The starting design is a nanobody of 125 residues, modelled against an acyl carrier protein from Actinomycetes (possibly one domain of a larger protein).

Target sequence: MGGTLARLLADVAHVDEVPLDSHFFHDLGADSLVMAHFCARVRKRPDLPSVSMRDIYRHPTIRDLTAA

Starting design: QVQLVETGGGLVQTGGSLRLSCKASGRTSSIKAMGWFRQAPGKERDFVAKITRRKGYTTYADSVKGRFTISRDNASNMVYLLMNNLKPEDTAVYYCAAATRYVIPLIREELYDYWGQGTQVTVSS

Modelled complex:
Amino acid sequence: MGGTLARLLADVAHVDEVPLDSHFFHDLGADSLVMAHFCARVRKRPDLPSVSMRDIYRHPTIRDLTAA
Amino acid sequence: QVQLVETGGGLVQTGGSLRLSCKASGRTSSIKAMGWFRQAPGKERDFVAKITRRKGYTTYADSVKGRFTISRDNASNMVYLLMNNLKPEDTAVYYCAAATRYVIPLIREELYDYWGQGTQVTVSS
Repeated sequence: MGGTLARLLADVAHVDEVPLDSHFFHDLGADSLVMAHFCARVRKRPDLPSVSMRDIYRHPTIRDLTAA
Repeated sequence: QVQLVETGGGLVQTGGSLRLSCKASGRTSSIKAMGWFRQAPGKERDFVAKITRRKGYTTYADSVKGRFTISRDNASNMVYLLMNNLKPEDTAVYYCAAATRYVIPLIREELYDYWGQGTQVTVSS
């Protein structure tokens, strides 16, 4: 789960890798538009649970997001 | 512990082309992305282009899209900026920069840890 989410975000954001503990906003430098695109891409994957922008703000790393 | 040296700047006529080179040395294994910024006289330093080390993802400033191409050669630790159809507004000091963390977006200069000394590009009309 976490590895798949991290690879999906890396693809959306055009970064080589997203470490599991990197803060989306503070460490990766993403903005809400990038993260909204990520949420939309996750929504298109039937093998993944939906992720909202509220989830992103509450759980701002891949590790935190998958533990929730 | 990373040193960056730019070469290839110079004087060129409007419509001309130049290729800038940037050689990275030192602890180059820490580099995750490299990019180019430019600073015109009296202006702030602006993003031009970036390329990521492994997958080669690129981002360009809107003002240079379709005219400039960033590329890299990881074996030689080189990054290049091919600048075609140059305009007087492209006149600036061009800086190579390297980021050592995975960051997005790489268009902000504060996200780059190492900087070269710059090379002057002058486009005459």

Residues are numbered sequentially along each chain, without an antibody numbering scheme. All structures and effects on binding are computed, so they are presumably reasonable estimates but are not measurements.

The binder's CDR2 sits against a target loop. Binder residues Thr52, Arg53, Arg54 and Lys55 hydrogen-bond to target Asp16, Lys50 bonds to the backbone of target His14, and Tyr57 rests on target His14 and Val15. In CDR3, Tyr102 lies along the same loop, while Ile104 and Pro105 reach the target's Leu28 to Ala30 stretch.

Each step changes binder residues in the reference, the best design so far, which is initially the starting design.

## Step 1: Thr52Tyr

Thr52 in CDR2 hydrogen-bonds to target Asp16. In the Thr52Tyr variant, the predicted bond with the target is weaker than in the reference. The variant cannot be placed reliably, perhaps because a ring crowds a site suited to a small hydroxyl side chain. Thr52 stays.

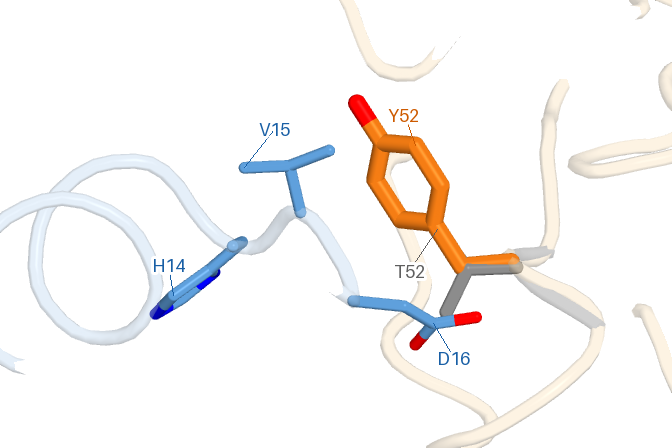
Thr52Tyr, overlaid on the earlier pose near target His14, Val15 and Asp16, with the old side chain gray, the new one orange and target residues blue. Throughout, dashed lines are the polar contacts of just the one model drawn; the description keeps to bonds found in a majority of the models.

## Step 2: Pro105Ser

Pro105 in CDR3 rests against target Gly29. With Pro105Ser, the binder is predicted to hold the target more tightly, and this variant becomes the reference.

Ser105 makes no lasting contact. Backbone bonds from Ile104 to target Gly29 and Ala30 disappear, as does the bond from Lys50 to target His14. These losses do not explain a gain, but removing proline's rigid ring may let CDR3 settle with less strain.

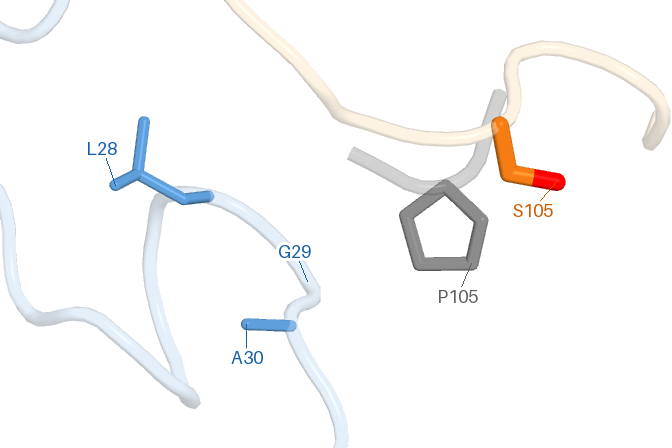
Pro105Ser beside target Leu28, Gly29 and Ala30.

## Step 3: Arg54Ser, Tyr102Arg, Glu110Asp

Arg54 packs against and hydrogen-bonds to target Asp16. Tyr102 covers target Val15, Asp16, Glu17 and Pro19 and bonds to Glu17, while Glu110 in CDR3 has no regular partner. According to the structural model, these changes greatly decrease binding.

No dependable pose emerges. Altering both CDRs where they meet the target loop is a plausible cause, though the individual effects are unresolved. The reference stands.

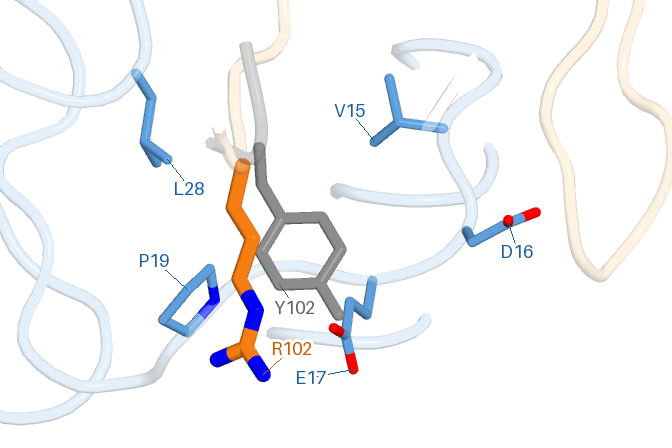
Tyr102Arg near target Val15, Asp16, Glu17, Pro19 and Leu28.

## Step 4: Arg54Ser, Tyr102Arg, Ile104Pro

The same changes at 54 and 102 now accompany one at Ile104, which contacts target Ala13, Val15, Leu28 and Ala30 and pairs its backbone with that of Leu28. This variant is expected to be a much weaker binder than the reference and is dropped.

Its placement is uncertain. Proline cannot donate a backbone hydrogen bond, which may matter here, but the other two changes could account for the loss.

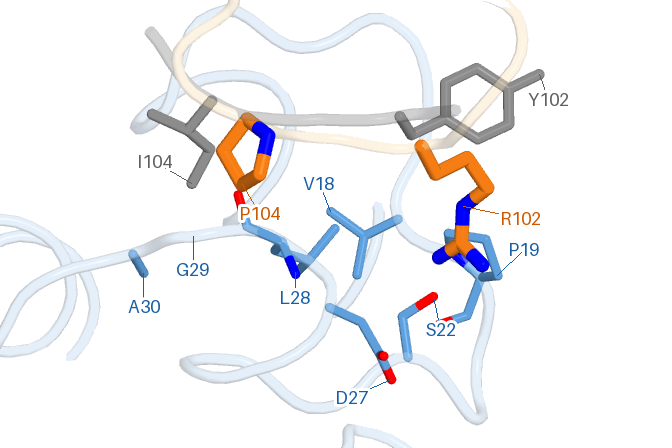
Tyr102Arg and Ile104Pro, overlaid on the earlier pose near target Val18, Pro19 and Asp27 to Ala30.

## Step 5: Tyr57Val

Tyr57 in CDR2 lies against target His14 and Val15. In the Tyr57Val variant, the computed bond with the target is far weaker than in the reference. No reliable pose is found. Valine is hydrophobic but probably too short to replace the ring's broad surface, and Tyr57 is retained.

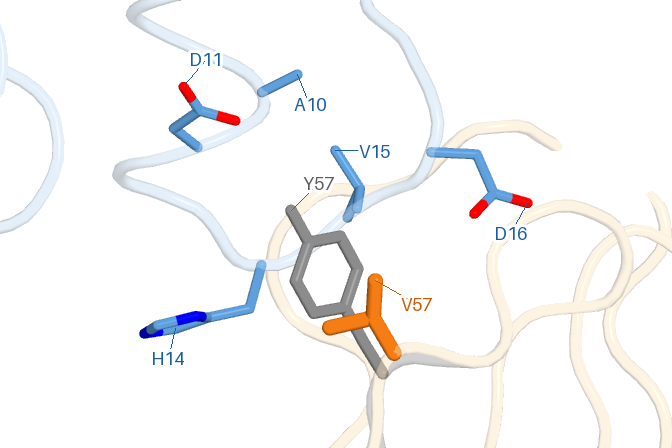
Tyr57Val near target Asp11, His14, Val15 and Asp16.

## Step 6: Lys55Asn, Tyr57Arg, Tyr102Ile

Lys55 packs against target Asp16 and bonds to it through the backbone, while both tyrosines lie on the surrounding loop. With these changes, the binder is predicted to hold the target more loosely.

Asn55 adds a bond to Asp16. Arg57 forms a salt bridge with target Asp11 and bonds to the backbone of Ala10 and Val15. However, Ile102 touches only target Glu17 and Pro19, and Arg53 loses its bond to Asp16. The new polar contacts may not compensate for the lost rings. None of the changes is kept.

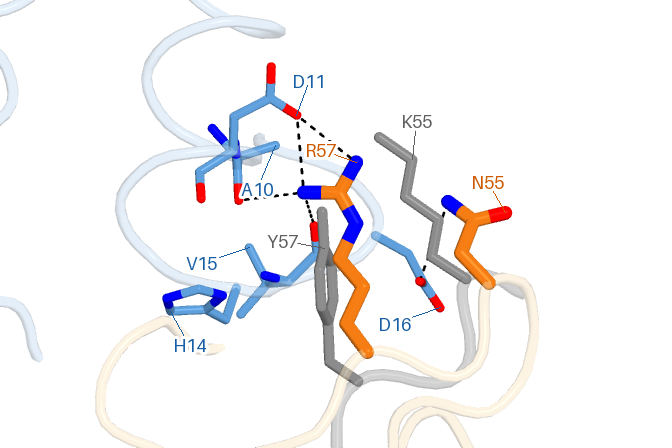
Tyr57Arg and Lys55Asn near target Ala10, Asp11, His14, Val15 and Asp16.

## Step 7: Arg54Val, Lys55Ser, Tyr102His

Arg54 and Lys55 both hold target Asp16, and Tyr102 spans the loop beside them. According to the structural model, the combination decreases binding. The pose is uncertain, so no single cause can be assigned, although removing positive charges beside an aspartate could contribute. The reference is unchanged.

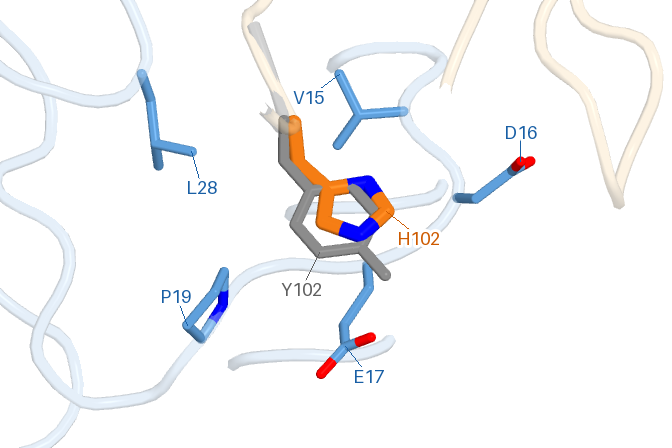
Tyr102His near target Val15, Asp16, Glu17, Pro19 and Leu28.

## Step 8: Glu110Arg

Glu110 in CDR3 has no persistent contact with the target. The Glu110Arg variant is predicted to be a stronger binder and becomes the reference.

Arg110 has no persistent contact either. The target carries acidic residues here, including Asp16, Glu17, Asp27 and Asp31, so reversing the charge may improve attraction at a distance.

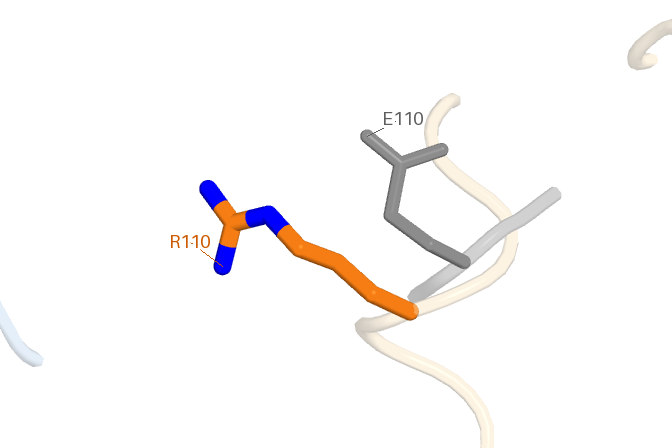
Glu110Arg, with no target residue close enough to draw.

## Step 9: Arg53Phe

Arg53 in CDR2 bonds to target Asp16 through its backbone. In the Arg53Phe variant, the modelled bond with the target is much weaker than in the reference.

Phe53 only grazes Asp16. The side chain may influence how the backbone presents itself, and a positive charge near the aspartate is also lost. Arg53 stays.

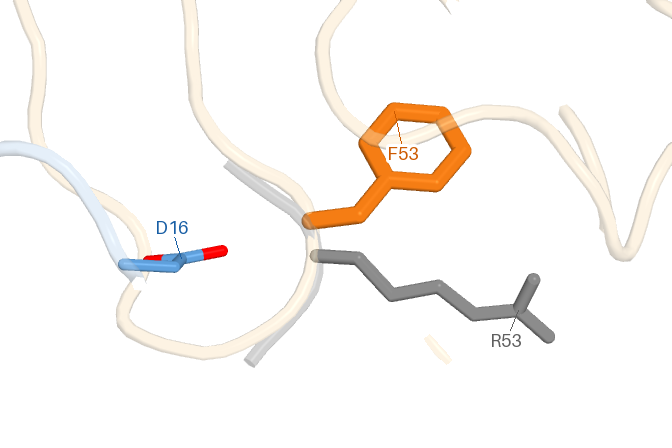
Arg53Phe beside target Asp16.

## Step 10: Thr100Ile

Thr100 in CDR3 makes no regular contact with the target. With Thr100Ile, the binder is predicted to hold the target far more loosely, and the change is discarded.

Ile100 also stays clear of the target, while Ile104 gains contact with target Val15. The contacts do not explain the loss. Threonine may help shape CDR3 from within.

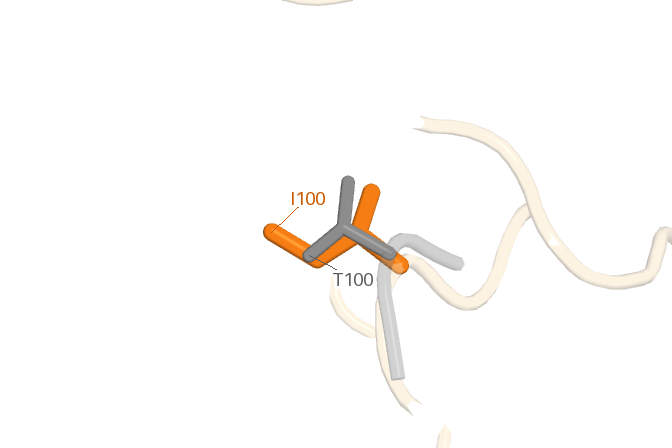
Thr100Ile, with no target residue within drawing range.

## Step 11: Tyr102His

Tyr102 covers target Val15, Asp16, Glu17 and Pro19 and hydrogen-bonds to Glu17. According to the structural model, Tyr102His alone sharply decreases binding.

His102 keeps most of the packing but loses Asp16 and the bond to Glu17, although Lys50 regains its bond to target His14. The smaller, more polar ring probably covers the loop less well. Tyr102 is retained.

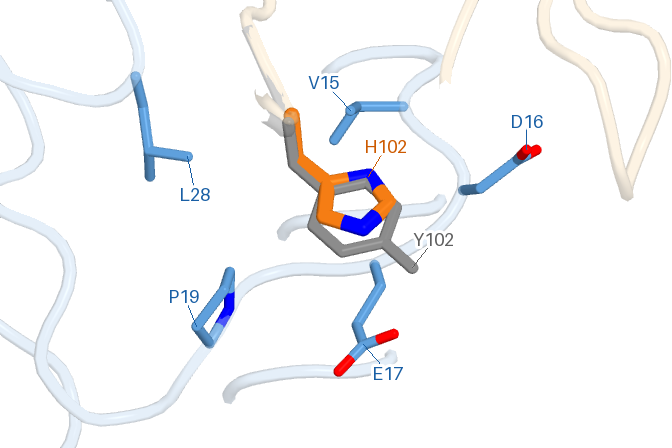
Tyr102His against target Val15, Asp16, Glu17, Pro19 and Leu28.

## Step 12: Lys32Thr, Lys55Ser, Ile104Phe

Lys32 in CDR1 brushes target Asp16, Lys55 holds that same residue, and Ile104 sits among target Ala13, Leu28 and Ala30. This variant is expected to be a far weaker binder than the reference and is not kept.

Thr32 remains marginal, and Ser55 trades packing for another bond to Asp16. Phe104 additionally reaches target Leu9, Val15, Val18 and Val34, and Tyr57 bonds to target Asp11. Wider contact thus brings no predicted gain. Crowding by the ring or the loss of both lysines could be responsible.

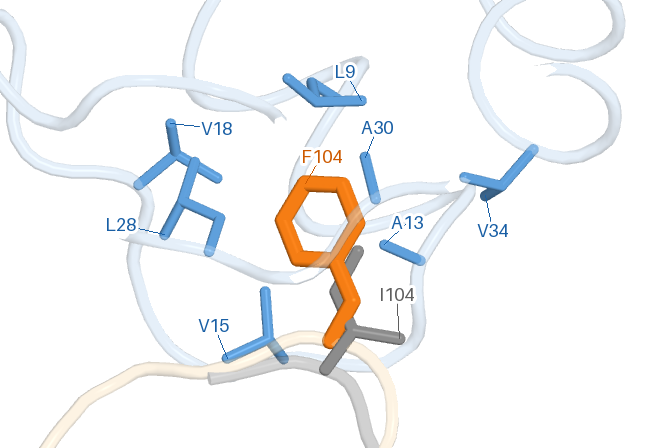
Ile104Phe among target Leu9, Ala13, Val15, Val18, Leu28, Ala30 and Val34.

## Step 13: Tyr57Lys

The ring of Tyr57 rests on target His14 and Val15. In the Tyr57Lys variant, the predicted bond with the target is much weaker than in the reference.

Lys57 still touches both, forms a salt bridge with target Asp11 and bonds to the Val15 backbone. CDR2 contacts also shift: Lys50, Thr52 and Lys55 gain some, while Arg53 and Arg54 lose part of their hold on target Asp16. Taken with the valine and arginine variants, this suggests that the ring seats CDR2 better than a short or charged side chain. Tyr57 stays.

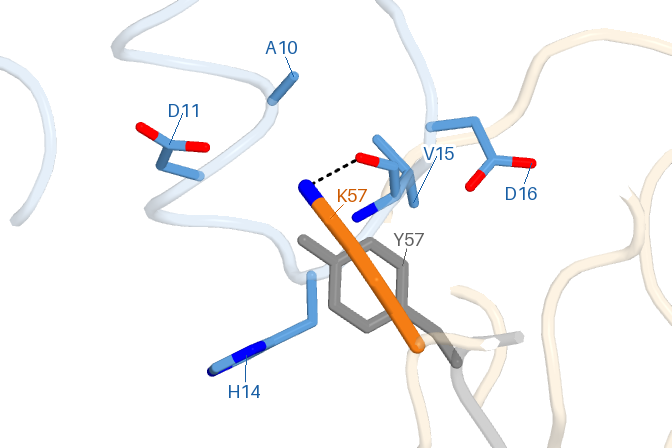
Tyr57Lys near target Ala10, Asp11, His14, Val15 and Asp16.

## Step 14: Thr52Lys

Thr52 supplies a hydrogen bond to target Asp16. With Thr52Lys, the binder is predicted to hold the target far more loosely, and the reference stands.

The variant has no trustworthy pose. Lysine complements aspartate in charge but, like tyrosine, is probably too large for this position.

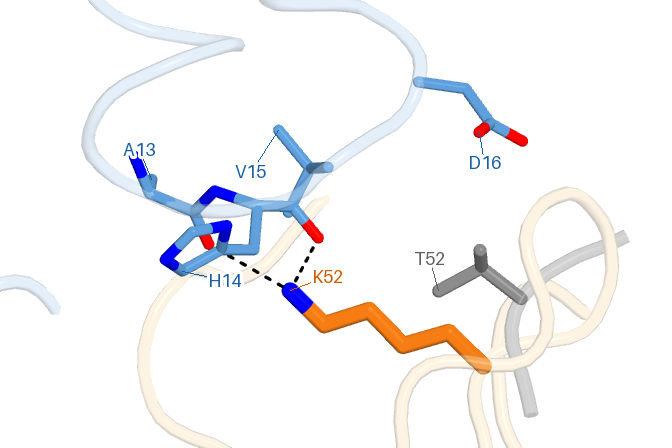
Thr52Lys near target Ala13, His14, Val15 and Asp16.

## Step 15: Tyr102Asn

Tyr102 lies along the target loop from Val15 to Pro19. According to the structural model, Tyr102Asn greatly decreases binding, and it is discarded.

The binder cannot be positioned with confidence. Asparagine can form hydrogen bonds but lacks tyrosine's reach and flat surface, which the histidine result also suggests are important.

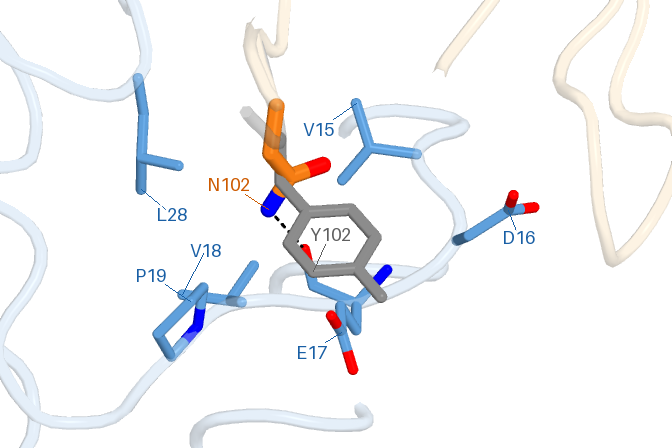
Tyr102Asn near target Val15 to Pro19 and Leu28.

## Step 16: Ser105Pro

Ser105 has no lasting target contact, and Ser105Pro restores the starting residue. The variant is computed to be a much weaker binder than the reference.

Pro105 only skims target Gly29. The result agrees with step 2 and supports the inference that proline restricts CDR3 unfavorably. Ser105 is retained.

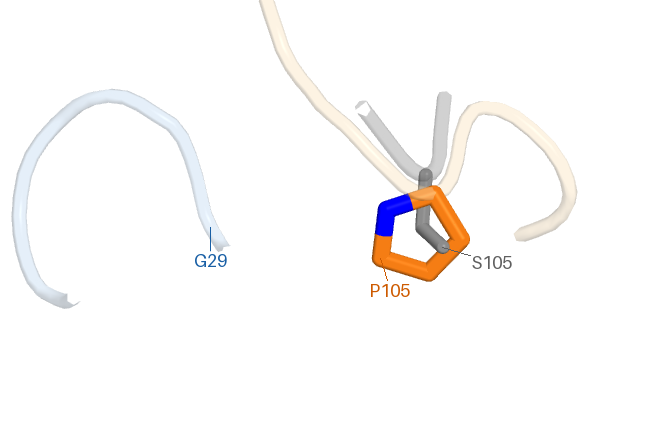
Ser105Pro beside target Gly29.

## Step 17: Lys50Arg, Ser105Gly, Ile107Arg

Lys50 in CDR2 makes only slight contact with target His14, and neither Ser105 nor Ile107 in CDR3 has a regular partner. In this variant, the predicted bond with the target is far stronger, and it becomes the reference.

Arg50 bonds to the His14 backbone, and Gly105 forms a backbone hydrogen bond with target Leu28. Arg107 makes no sustained contact, and Tyr102 leaves target Val15. Arginine's reach, glycine's flexibility and the added positive charge could each help, but their shares cannot be separated.

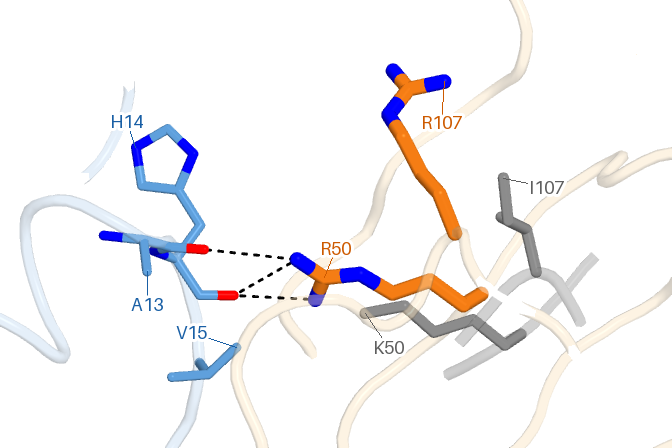
Lys50Arg and Ile107Arg, with target Ala13, His14 and Val15.

## Step 18: Lys32Asn

Lys32 in CDR1 lies at the edge of the interface, just brushing target Asp16. With Lys32Asn, the binder is predicted to hold the target more loosely.

Asn32 is equally marginal, so contacts offer no explanation. Losing a positive charge near the acidic loop is a possible cause. Lys32 stays.

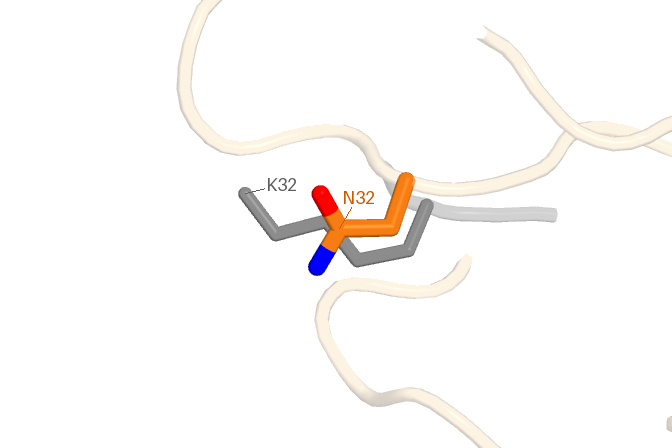
Lys32Asn, with no target residue near enough to show.

## Step 19: Tyr102Arg, Ile104Tyr, Arg108Gly

Tyr102 now rests on target Glu17 and Pro19, and Ile104 on target Leu9, Ala13, Val18, Leu28 and Ala30. Arg108 in CDR3 packs against target Gly29 and bonds to its backbone. According to the structural model, these changes strongly decrease binding.

Arg102 forms a salt bridge with Glu17 but leaves Pro19. Tyr104 reaches target Val34 and keeps the backbone bond to Leu28, yet loses packing against Leu9, Val18 and Leu28. Gly108 disengages, while Tyr57 gains a bond to target Asp11. The combined losses probably outweigh the new polar contacts, and the reference stands.

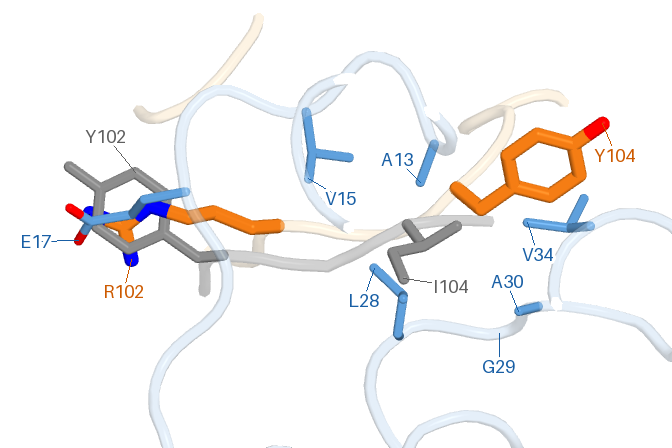
Ile104Tyr and Tyr102Arg near target Ala13, Val15, Glu17, Leu28, Ala30 and Val34.

## Final design

The best design overall comes from step 17 and differs from the start by Lys50Arg, Pro105Gly, Ile107Arg and Glu110Arg. It is predicted to bind much more strongly than the starting design, with a confidently modelled interface.

Final sequence: QVQLVETGGGLVQTGGSLRLSCKASGRTSSIKAMGWFRQAPGKERDFVARITRRKGYTTYADSVKGRFTISRDNASNMVYLLMNNLKPEDTAVYYCAAATRYVIGLRRERLYDYWGQGTQVTVSS

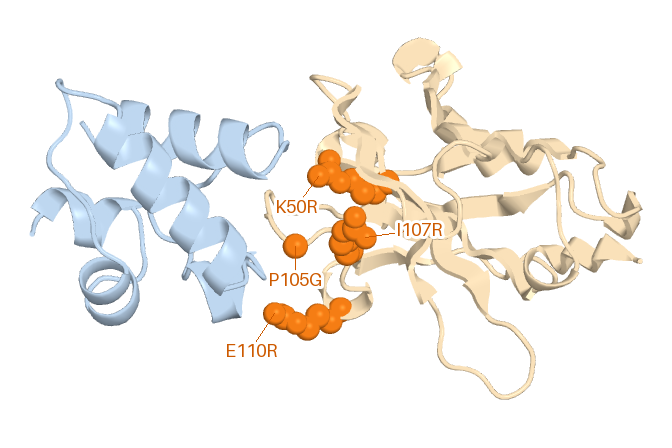
The whole final complex, with the target pale blue, the binder pale orange and side chains that differ from the start as orange spheres.

## What the target favors

On the target's His14 to Pro19 loop, the predictions favor a CDR2 that surrounds Asp16, with a small hydroxyl side chain at binder position 52 and backbone bonds from 53 to 55. Arginine is preferred to phenylalanine at 53, while Arg54 and Lys55 are changed only in combinations. Arg50 reaches the backbone of target His14. Tyrosine is favored on both flanks, at 57 over target His14 and Val15 and at 102 over target Glu17 and Pro19.

At the hydrophobic patch around target Leu28, the predictions favor Ile104, although its alternatives also appear only in combinations. Binder residues 104 and 105 pair with the Leu28 backbone, and Val103 packs alongside. Position 105 appears to suit a small, flexible residue. Positive charge at the margins seems helpful, as at binder positions 32 and 110, and in the final model Arg108 and Arg110 bond to the backbone of target Gly29 and His26, respectively.

The predictions argue against bulk at binder position 52, proline at 105, isoleucine at 100, and giving up either flanking tyrosine, even for a salt bridge.